The target is a COX assembly mitochondrial protein from *Ectocarpus*, or possibly one domain of it. Proteins of this family help assemble cytochrome c oxidase, the last enzyme of the respiratory chain. The binder is an 82-residue helical miniprotein. Nothing described here was ever made or assayed; the structures and the binding effects are all computed predictions.

Target sequence: MATLKDGGRNDRLSWSKRAEHRLREELKEIALKRCDDSVAKFAACAREKGMLVVFSCREQNALMNSCLNQHTNEESFDRYKFEREIELHRETQAAKSPSG

Starting binder sequence: EISFEEMEEALKSFLGRNNDDVWSMSVIILFRPFAEQAGMDEDEIDELEERLEELLEQGGEEDALVFLARIFRRVEARRRRR

Backbone model:
């Protein structure tokens, strides 16, 4: 649940720490879906190589990490929070103007 | 033959360049293949995965590395019995 800290326009909708944790977990799930191909390739390499993963799967690991980092960094999280704020605003507007 | 400490150090070096979120996801992704190779059944895998998730929430990087290294030791022990 989002809570106001300062209530100023310069402060975006202030998410509680619990809500931010939930949003971060959601972002990680999204990242896994967007990076499914590279994640699956790394997991398959790890399954085949077992103990040798640290030597034999370095390329797969690098590709997976680059993709996951791209979707979980601070910029991505800030964008995700902003998109969720827009969605909540649209839902609130639809509820206020049910045209019926 | 890799000692417990050598495996822990290898995992730390391999995983150490990631941000915290990527690091924690990588640990989980590695866990299931290792657990399956150790011959764990799905109930044991599910239980240990939950414990691993708890360790990661507490920010326990070294605890998670120890956890993975322990699973590796079980894989090695199974291979030696054959």
């Amino acid at each position: 649940m989002a809570t106001l800290k300062d209530g100023g326009r310069n402060d975006r909708l202030s998410w509680s720490k619990r809500a931010e944790h939930r949003l971060r977990e959601e972002l990680k799930e999204i990242a896994l879906k967007r990076c499914d191909d590279s994640v699956a390739k790394f997991a398959a390499c790890a399954r085949e190589k077992g103990m040798l993963v640290v030597f034999s799967c370095r390329e797969q690991n690098a590709l997976m990490n680059s993709c996951l980092n791209q979707h979980t960094n601070e910029e991505s999280f800030d964008r995700y929070k902003f998109e969720r704020e827009i969605e909540l605003h649209r839902e609130t507007q639809a509820a206020k103007s049910p045209s019926g | 033959e890799i000692s417990f400490e050598e495996m822990e150090e290898a995992l730390k070096s391999f995983l150490g360049r990631n941000n915290d979120d990527v690091w924690s996801m990588s640990v989980i992704i590695l866990f299931r293949p290792f657990a399956e190779q150790a011959g764990m059944d799905e109930d044991e895998i599910d239980e240990l995965e939950e414990r691993l998730e708890e360790l990661l929430e507490q920010g326990g990087e070294e605890d998670a590395l120890v956890f993975l290294a322990r699973i590796f030791r079980r894989v090695e022990a199974r291979r030696r019995r054959r």

The site lies on two target helices and the short turn at Gly50. Its greasy part includes the target's Leu32, Val39, Phe42, Ala43, Ala46, Met51, Val53, Val54, Met64 and Leu68. Around that sit positive charges (Arg24, Lys28, Arg47, Arg58) and a polar strip of asparagines (Asn61, Asn65, Asn69). In the starting model, the binder's helix 2 lay across much of this surface, with helix 1 beside it.

## Mutant 1: M7A/F34Y

This mutant carried two replacements, M7A in the binder's helix 1 and F34Y in helix 2. It was expected to be a weaker binder than the starting design, which stayed in place. Met7 had covered the target's Met51, and Phe34 had sat against Gly50 and Val53. The mutant had no reliable modelled pose, so its new contacts can't be read. One plausible reason is that alanine gave up greasy surface while tyrosine brought a polar hydroxyl to a mostly nonpolar spot, but the two effects can't be separated.

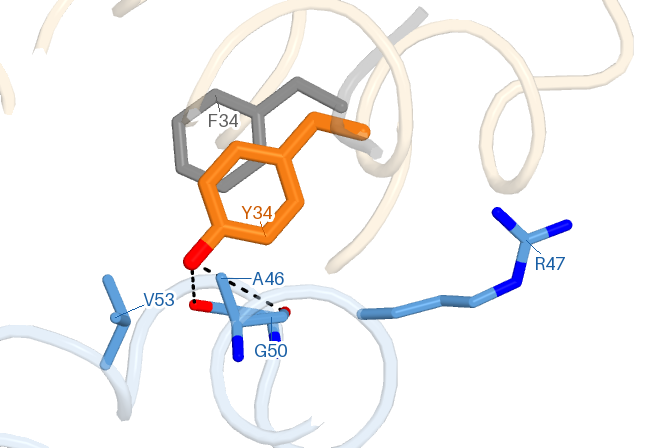
F34Y in close-up, with the old side chain gray, the new one orange and the target's Ala46, Arg47, Gly50 and Val53 blue. Throughout, dashed lines are the polar contacts of just the one model drawn; the discussion ignores those that don't recur across predictions.

## Mutant 2: N18F/M25S

N18F, in the loop after helix 1, was paired with M25S in helix 2. The pair was predicted to impair binding by a large margin, and the best design so far was kept. Asn18 had only grazed the target's Asn65, whereas Met25 had filled space against Lys28, Leu32 and Leu68. Again the model gave no pose worth trusting. Serine is small and polar, so lost greasy contact at position 25 is a likely factor, though N18F may have contributed.

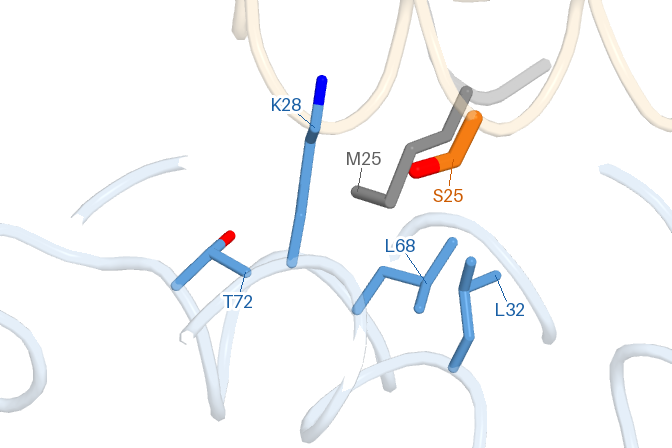
M25S in close-up, with the target's Lys28, Leu32, Leu68 and Thr72.

## Mutant 3: V22P

A single replacement, V22P, fell within the binder's helix 2. It was expected to make a far weaker binder, so it was dropped. Val22 had rested against the target's Asn65, Leu68 and Asn69, and no dependable pose emerged for the proline version. Proline usually disrupts the middle of a helix, which probably matters here because helix 2 carries so many of the contacts.

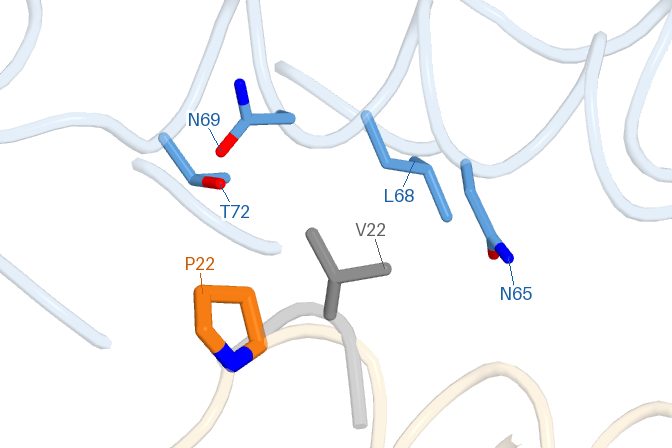
V22P laid onto the earlier design's pose, with the target's Asn65, Leu68, Asn69 and Thr72.

## Mutant 4: P33V/Q37E

Both replacements, P33V and Q37E, sat in helix 2. Together they were predicted to improve binding, and this mutant became the best design so far. Pro33 had touched the target's Ala46 and Arg47; Val33 kept both and added Ala43. Gln37 had hydrogen-bonded to the backbone of Arg47, while Glu37 formed a salt bridge with that residue. A greasy side chain beside alanines and a negative one beside arginine both make chemical sense, but the credit can't be divided between them.

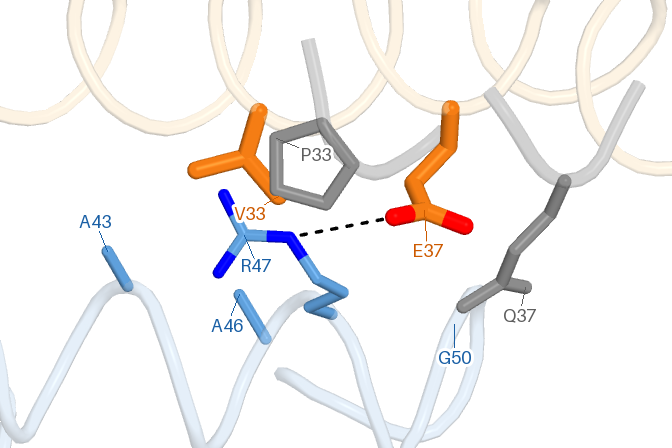
P33V and Q37E in close-up, with the target's Ala43, Ala46, Arg47 and Gly50.

## Mutant 5: N18L

Here the loop residue Asn18 became leucine. Predicted binding came out about level, and the best design so far was retained. Leu18 made fuller contact with the target's Asn65 than Asn18 had, and the backbone of the binder's Phe14 gained a hydrogen bond to Asn61. Perhaps the extra contact was worth little because leucine can't satisfy a polar asparagine.

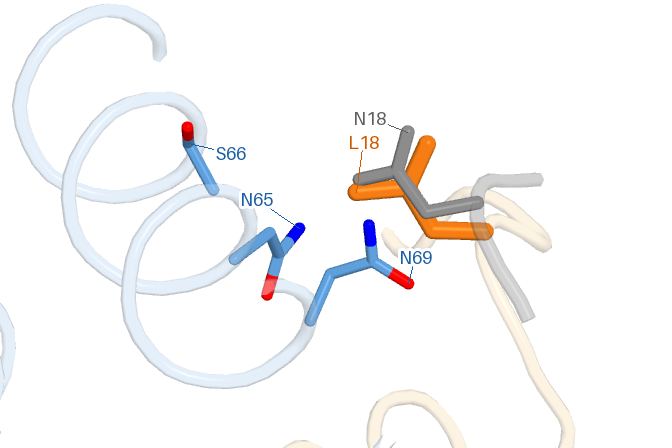
N18L in close-up, with the target's Asn65, Ser66 and Asn69.

## Mutant 6: D21L/F34H

D21L, in helix 2, was combined with F34H further along the same helix. This mutant was expected to be a weaker binder and was not carried forward. Asp21 had held a salt bridge with the target's Arg24 and lain against Lys28. Leu21 still touched both and reached Thr72, but without the charge pairing. His34 kept Ala46 and Gly50 and added a hydrogen bond to the backbone of Gly50. The lost negative charge is a reasonable suspect, though the histidine can't be cleared.

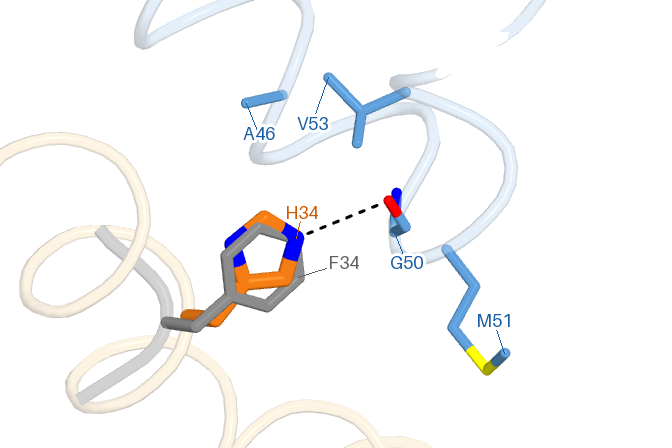
F34H in close-up, with the target's Ala46, Gly50, Met51 and Val53.

## Mutant 7: E37S/E57K

Two glutamates changed at once, through E37S in helix 2 and E57K in helix 3. The prediction barely moved, so the best design so far stood. Ser37 only brushed the target's Arg47, losing the salt bridge, and Lys57 lost the hydrogen bond that Glu57 had made to His21. Neither contact looks essential on this evidence, possibly because both lie at the edge of the interface, although offsetting effects can't be excluded.

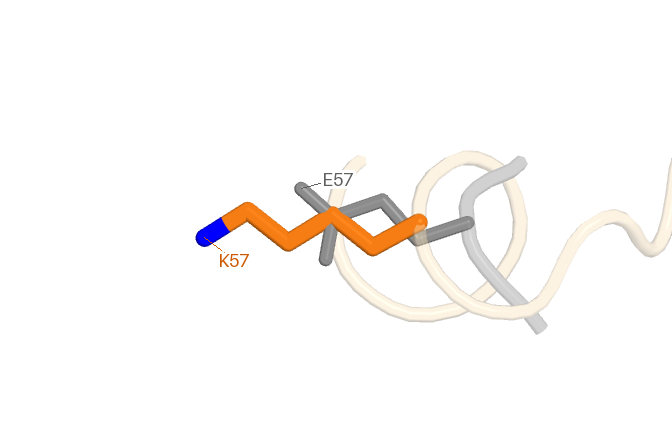
E57K in close-up, with the old binder laid onto the new pose and no target residue near enough to be drawn.

## Mutant 8: L15N/V22Y

L15N in helix 1 was joined by V22Y in helix 2. The mutant was predicted to impair binding, and the best design so far remained. Leu15 had no steady contact, and Asn15 only skimmed the target's Asn61 and Asn65. Tyr22 gained a hydrogen bond to Asn69 but lost contact with Leu68. Nearby, Asn19 lost its hydrogen bond to Asn69, Asp21 its salt bridge with Arg24, and Met25 its contact with Leu32. New hydrogen bonds from Ser13 to Arg58 and Ser26 to Asn61 evidently didn't compensate. Tyrosine may simply have been too bulky for valine's place.

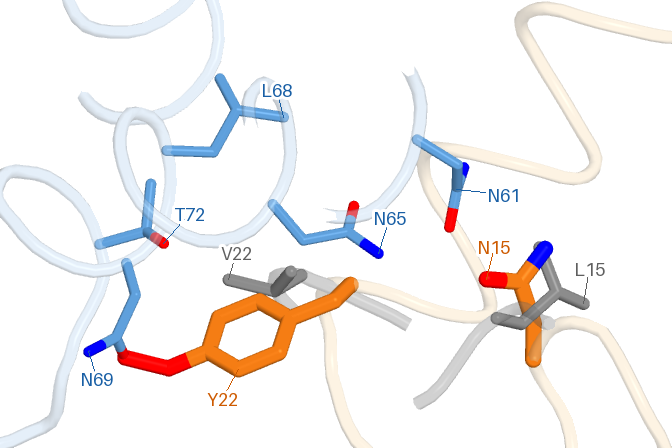
V22Y and L15N in close-up, with the target's Asn61, Asn65, Leu68, Asn69 and Thr72.

## Mutant 9: E76M/R79Y

Both replacements, E76M and R79Y, were in helix 4. The result was expected to be a weaker binder, and it was set aside. Met76 stayed against the target's Met51, just as Glu76 had. Arg79 had hydrogen-bonded to the backbone of Arg47, while Tyr79 made only faint contact with Gly50 and Met51. The missing hydrogen bond is one candidate cause, but this pair alone can't establish it.

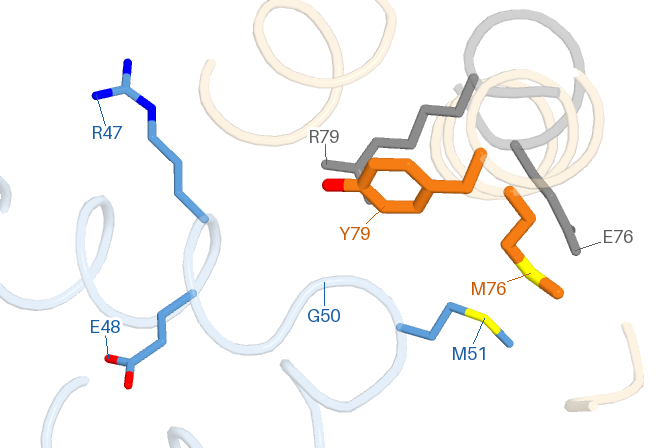
R79Y and E76M in close-up, with the target's Arg47, Glu48, Gly50 and Met51.

## Mutant 10: R79S

This time Arg79 alone was replaced, by serine. Predicted binding was essentially unchanged, and the best design so far was kept. Ser79 made no steady contact, so the hydrogen bond to the backbone of the target's Arg47 was lost at little cost. That loss therefore doesn't account for the previous mutant, where the tyrosine itself, E76M or the combination must have done the harm.

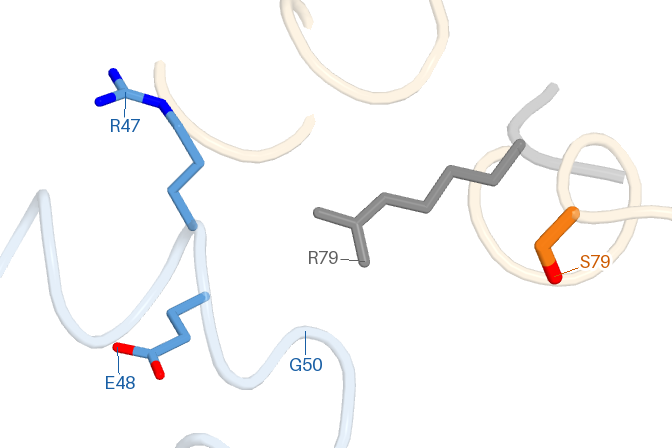
R79S in close-up, with the target's Arg47, Glu48 and Gly50.

## Mutant 11: N19T/V33E

N19T in the loop came with V33E in helix 2. The mutant was predicted to impair binding and went no further. Thr19 merely grazed the target's Asn69, where Asn19 had formed a hydrogen bond. Glu33 gained a salt bridge with Arg47 and still touched Ala43, but lost its contact with Ala46. A charge placed against alanines may cost more than the new salt bridge returned, though N19T could share the blame.

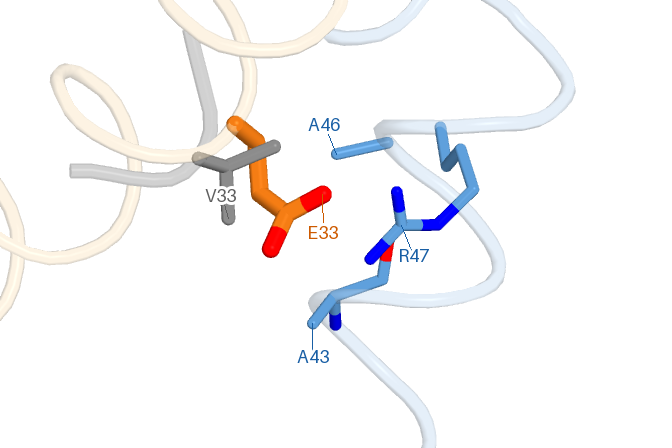
V33E in close-up, with the target's Ala43, Ala46 and Arg47.

## Mutant 12: F72L

One replacement, F72L, changed helix 4. It was expected to be a stronger binder and became the best design so far. Phe72 had covered the target's Met51 and Val53; Leu72 kept Met51 and exchanged Val53 for Gly50. The binder's Arg79 also gained a hydrogen bond to the backbone of Glu48. The smaller side chain may have let helix 4 settle better while staying greasy.

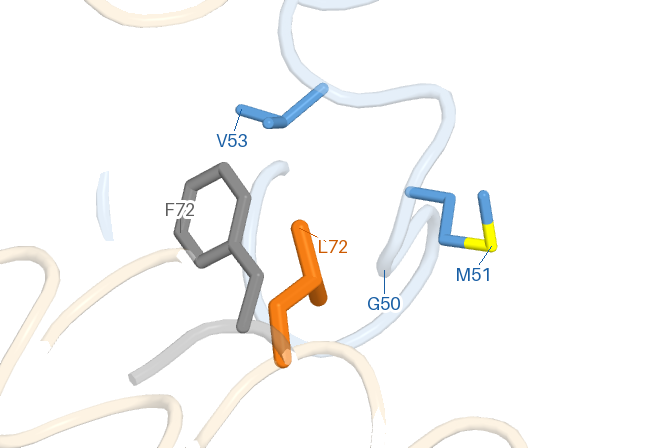
F72L in close-up, with the target's Gly50, Met51 and Val53.

## Mutant 13: N18R/S26A

N18R in the loop was paired with S26A in helix 2. Together they were predicted to improve binding, and the mutant was adopted as the best design so far. Asn18 had made no steady contact in the preceding model, whereas Arg18 hydrogen-bonded to the target's Asn61 and Asn65. Ser26 had hydrogen-bonded to Asn65; Ala26 lost that and barely met Met64. A long polar side chain suits two asparagines, so Arg18 is the likelier source of the gain, but this pair doesn't isolate it.

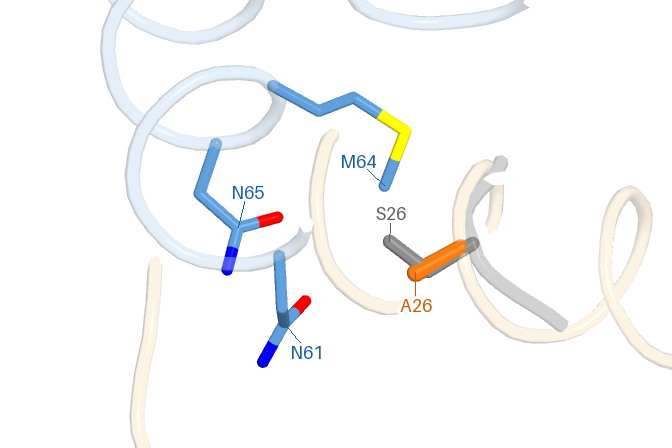
S26A in close-up, with the target's Asn61, Met64 and Asn65.

## Mutant 14: L15F/R18L

L15F in helix 1 accompanied R18L in the loop. The mutant was expected to be a far weaker binder, so the best design so far was unchanged. Phe15 scarcely met the target's Asn65. Leu18 kept contact with Asn65 but lost the hydrogen bonds to it and to Asn61. Leu72, over in helix 4, also lost Gly50 and Met51. Losing arginine's polar contacts probably hurt, but the contacts don't show why helix 4 was affected.

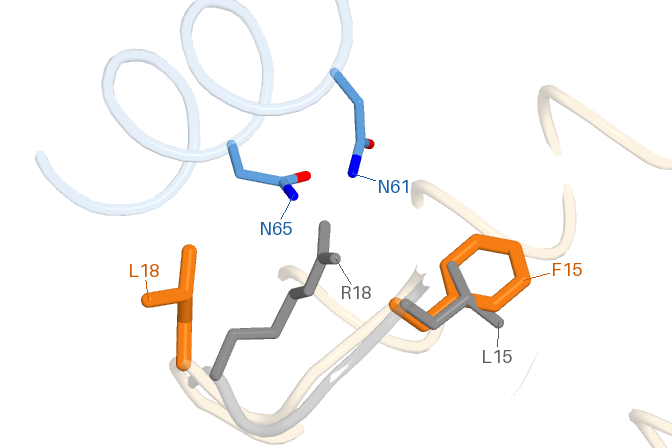
R18L and L15F in close-up, with the target's Asn61 and Asn65.

## Mutant 15: I2M/S13D

I2M near the binder's start was combined with S13D in helix 1. Predicted binding was about the same, and neither replacement was kept. Ile2 had touched the target's Met51, and Met2 made no steady contact. Asp13, in turn, formed a salt bridge with Arg58 that Ser13 had not. A small loss and a small gain may have cancelled, or neither may matter much.

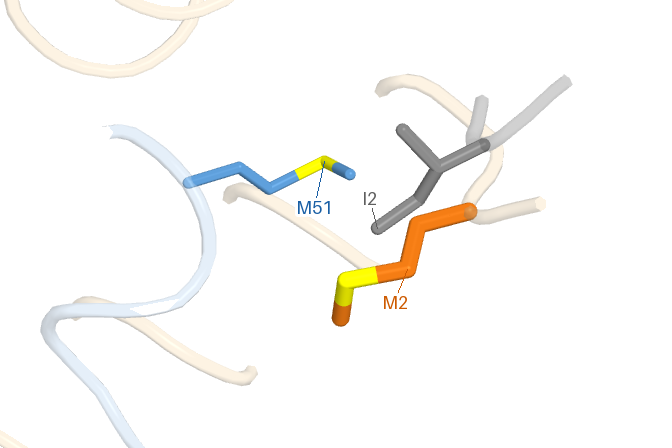
I2M in close-up, with the target's Met51.

## Mutant 16: E57D/E76D

Two glutamates were shortened to aspartate, E57D in helix 3 and E76D in helix 4. No real change in binding was predicted, and the best design so far held. Glu57 had hydrogen-bonded to the target's His21 while lying near the like-charged Glu25. Asp57 lost the His21 contact but remained near Glu25. Asp76 still touched Met51. The shorter side chain probably explains the lost contact, which again seemed to matter little.

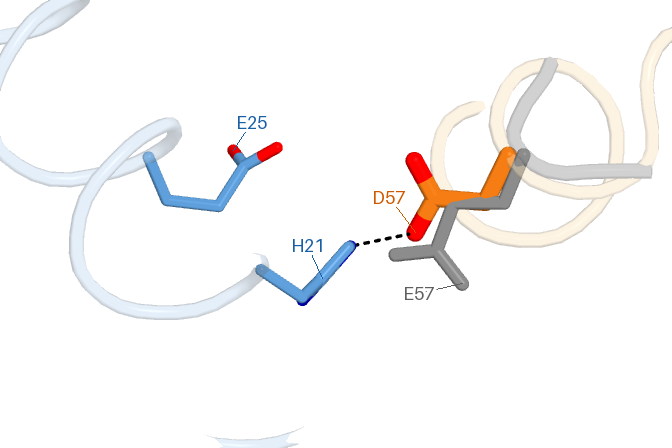
E57D in close-up, with the target's His21 and Glu25.

## Mutant 17: L30I/L72Y

L30I in helix 2 was tried with L72Y in helix 4. The pair was predicted to impair binding severely and was rejected. Ile30 kept the target's Phe42 and added Val53, while Tyr72 kept Gly50 and Met51, so the direct contacts looked intact. Around them, Ile2 moved from Met51 to Phe55, Phe14 lost Val53, and Phe34 exchanged Ala46 for Met51. Tyrosine's bulk may have forced that shift, but the contacts don't fully explain so large a drop.

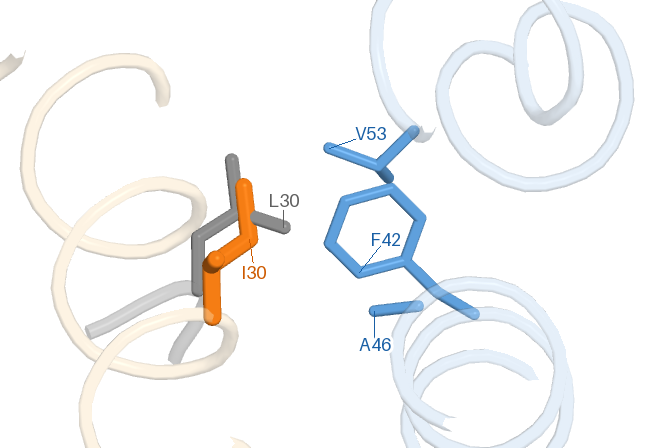
L30I in close-up, with the target's Phe42, Ala46 and Val53.

## Mutant 18: L30N/E37D

L30N and E37D both fell in helix 2. This mutant was expected to be a much weaker binder, and the best design so far was retained. Asn30 still touched the target's Phe42, but Asp37 lost the salt bridge with Arg47. Ile29 exchanged Phe42 for Leu32, and Val33 gave up Ala46 and Arg47 for Phe42. Ser13 gained a hydrogen bond to Arg58. A polar asparagine in a greasy area is the likelier culprit, since E37S had been tolerated earlier, albeit alongside another replacement.

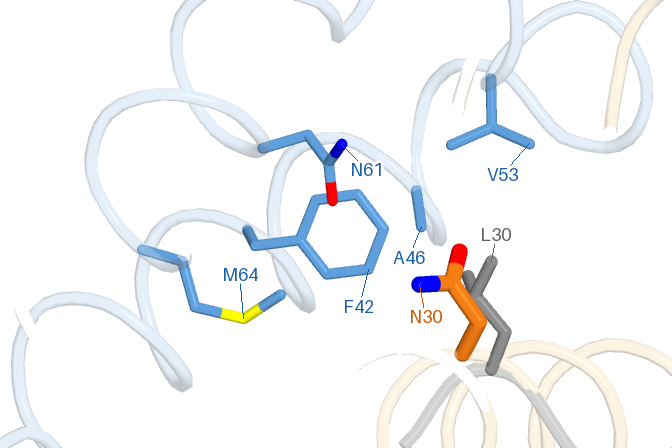
L30N in close-up, with the target's Phe42, Ala46, Val53, Asn61 and Met64.

## Mutant 19: R18L

R18L was now tested by itself. It was predicted to impair binding, and Arg18 stayed. Leu18 touched the target's Asn65 and Asn69 but made none of arginine's hydrogen bonds to Asn61 and Asn65. This single replacement supports a real role for Arg18, most simply through its polar contacts. The drop was smaller than when L15F came along too, so L15F probably added harm of its own.

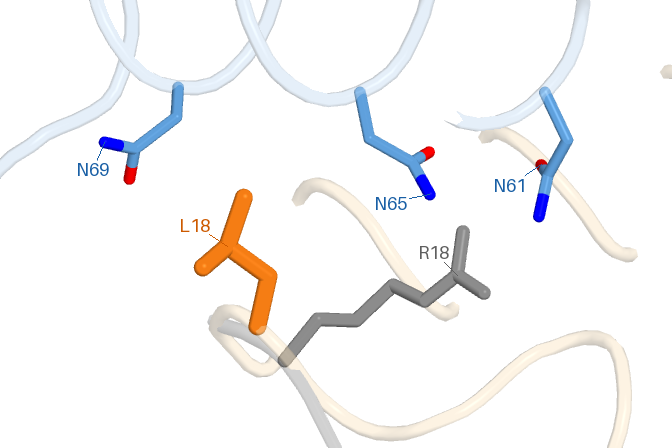
R18L in close-up, with the target's Asn61, Asn65 and Asn69.

## The final design

The best design overall was mutant 13, which combined P33V, Q37E, F72L, N18R and S26A. It was expected to be a far stronger binder than the starting design, with a confidently modelled interface.

Final binder sequence: EISFEEMEEALKSFLGRRNDDVWSMAVIILFRVFAEEAGMDEDEIDELEERLEELLEQGGEEDALVFLARILRRVEARRRRR

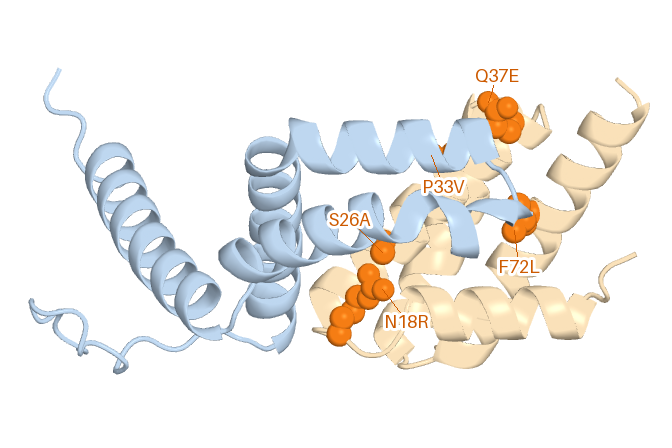
The whole final complex, with the target pale blue, the binder pale orange and the side chains that differ from the start shown as orange spheres.

## What this target wants from a binder

The predictions favor a greasy helix 2 laid over the target's Phe42, Ala43, Ala46 and Leu68. Position 22 favored valine over both proline and tyrosine. Position 33 favored a compact greasy residue, though both of its tests came in pairs. Positions 25, 30 and 34 seem to want greasy side chains as well, and every replacement there accompanied a loss, but always with a partner. Phe14 and Ile29 made broad contacts and were never tested.

At position 72, against Gly50 and Met51, leucine was favored over phenylalanine. Tyrosine looked poor there, though it was tried only alongside L30I.

Position 18 favored arginine, which can hydrogen-bond to Asn61 and Asn65; leucine offered contact without that benefit. Negative side chains suit the positive rim: Asp21 faces Arg24 and Lys28, and Glu36 and Glu37 face Arg47. Asp21 may matter more than Glu37, but neither was tested alone.

Positions 57 and 79 look forgiving, since losing their hydrogen bonds cost little, although R79Y came with a loss. What the predictions advise against is proline within helix 2, polar or charged groups pushed into the greasy center, and bulky aromatics where valine or leucine already fits.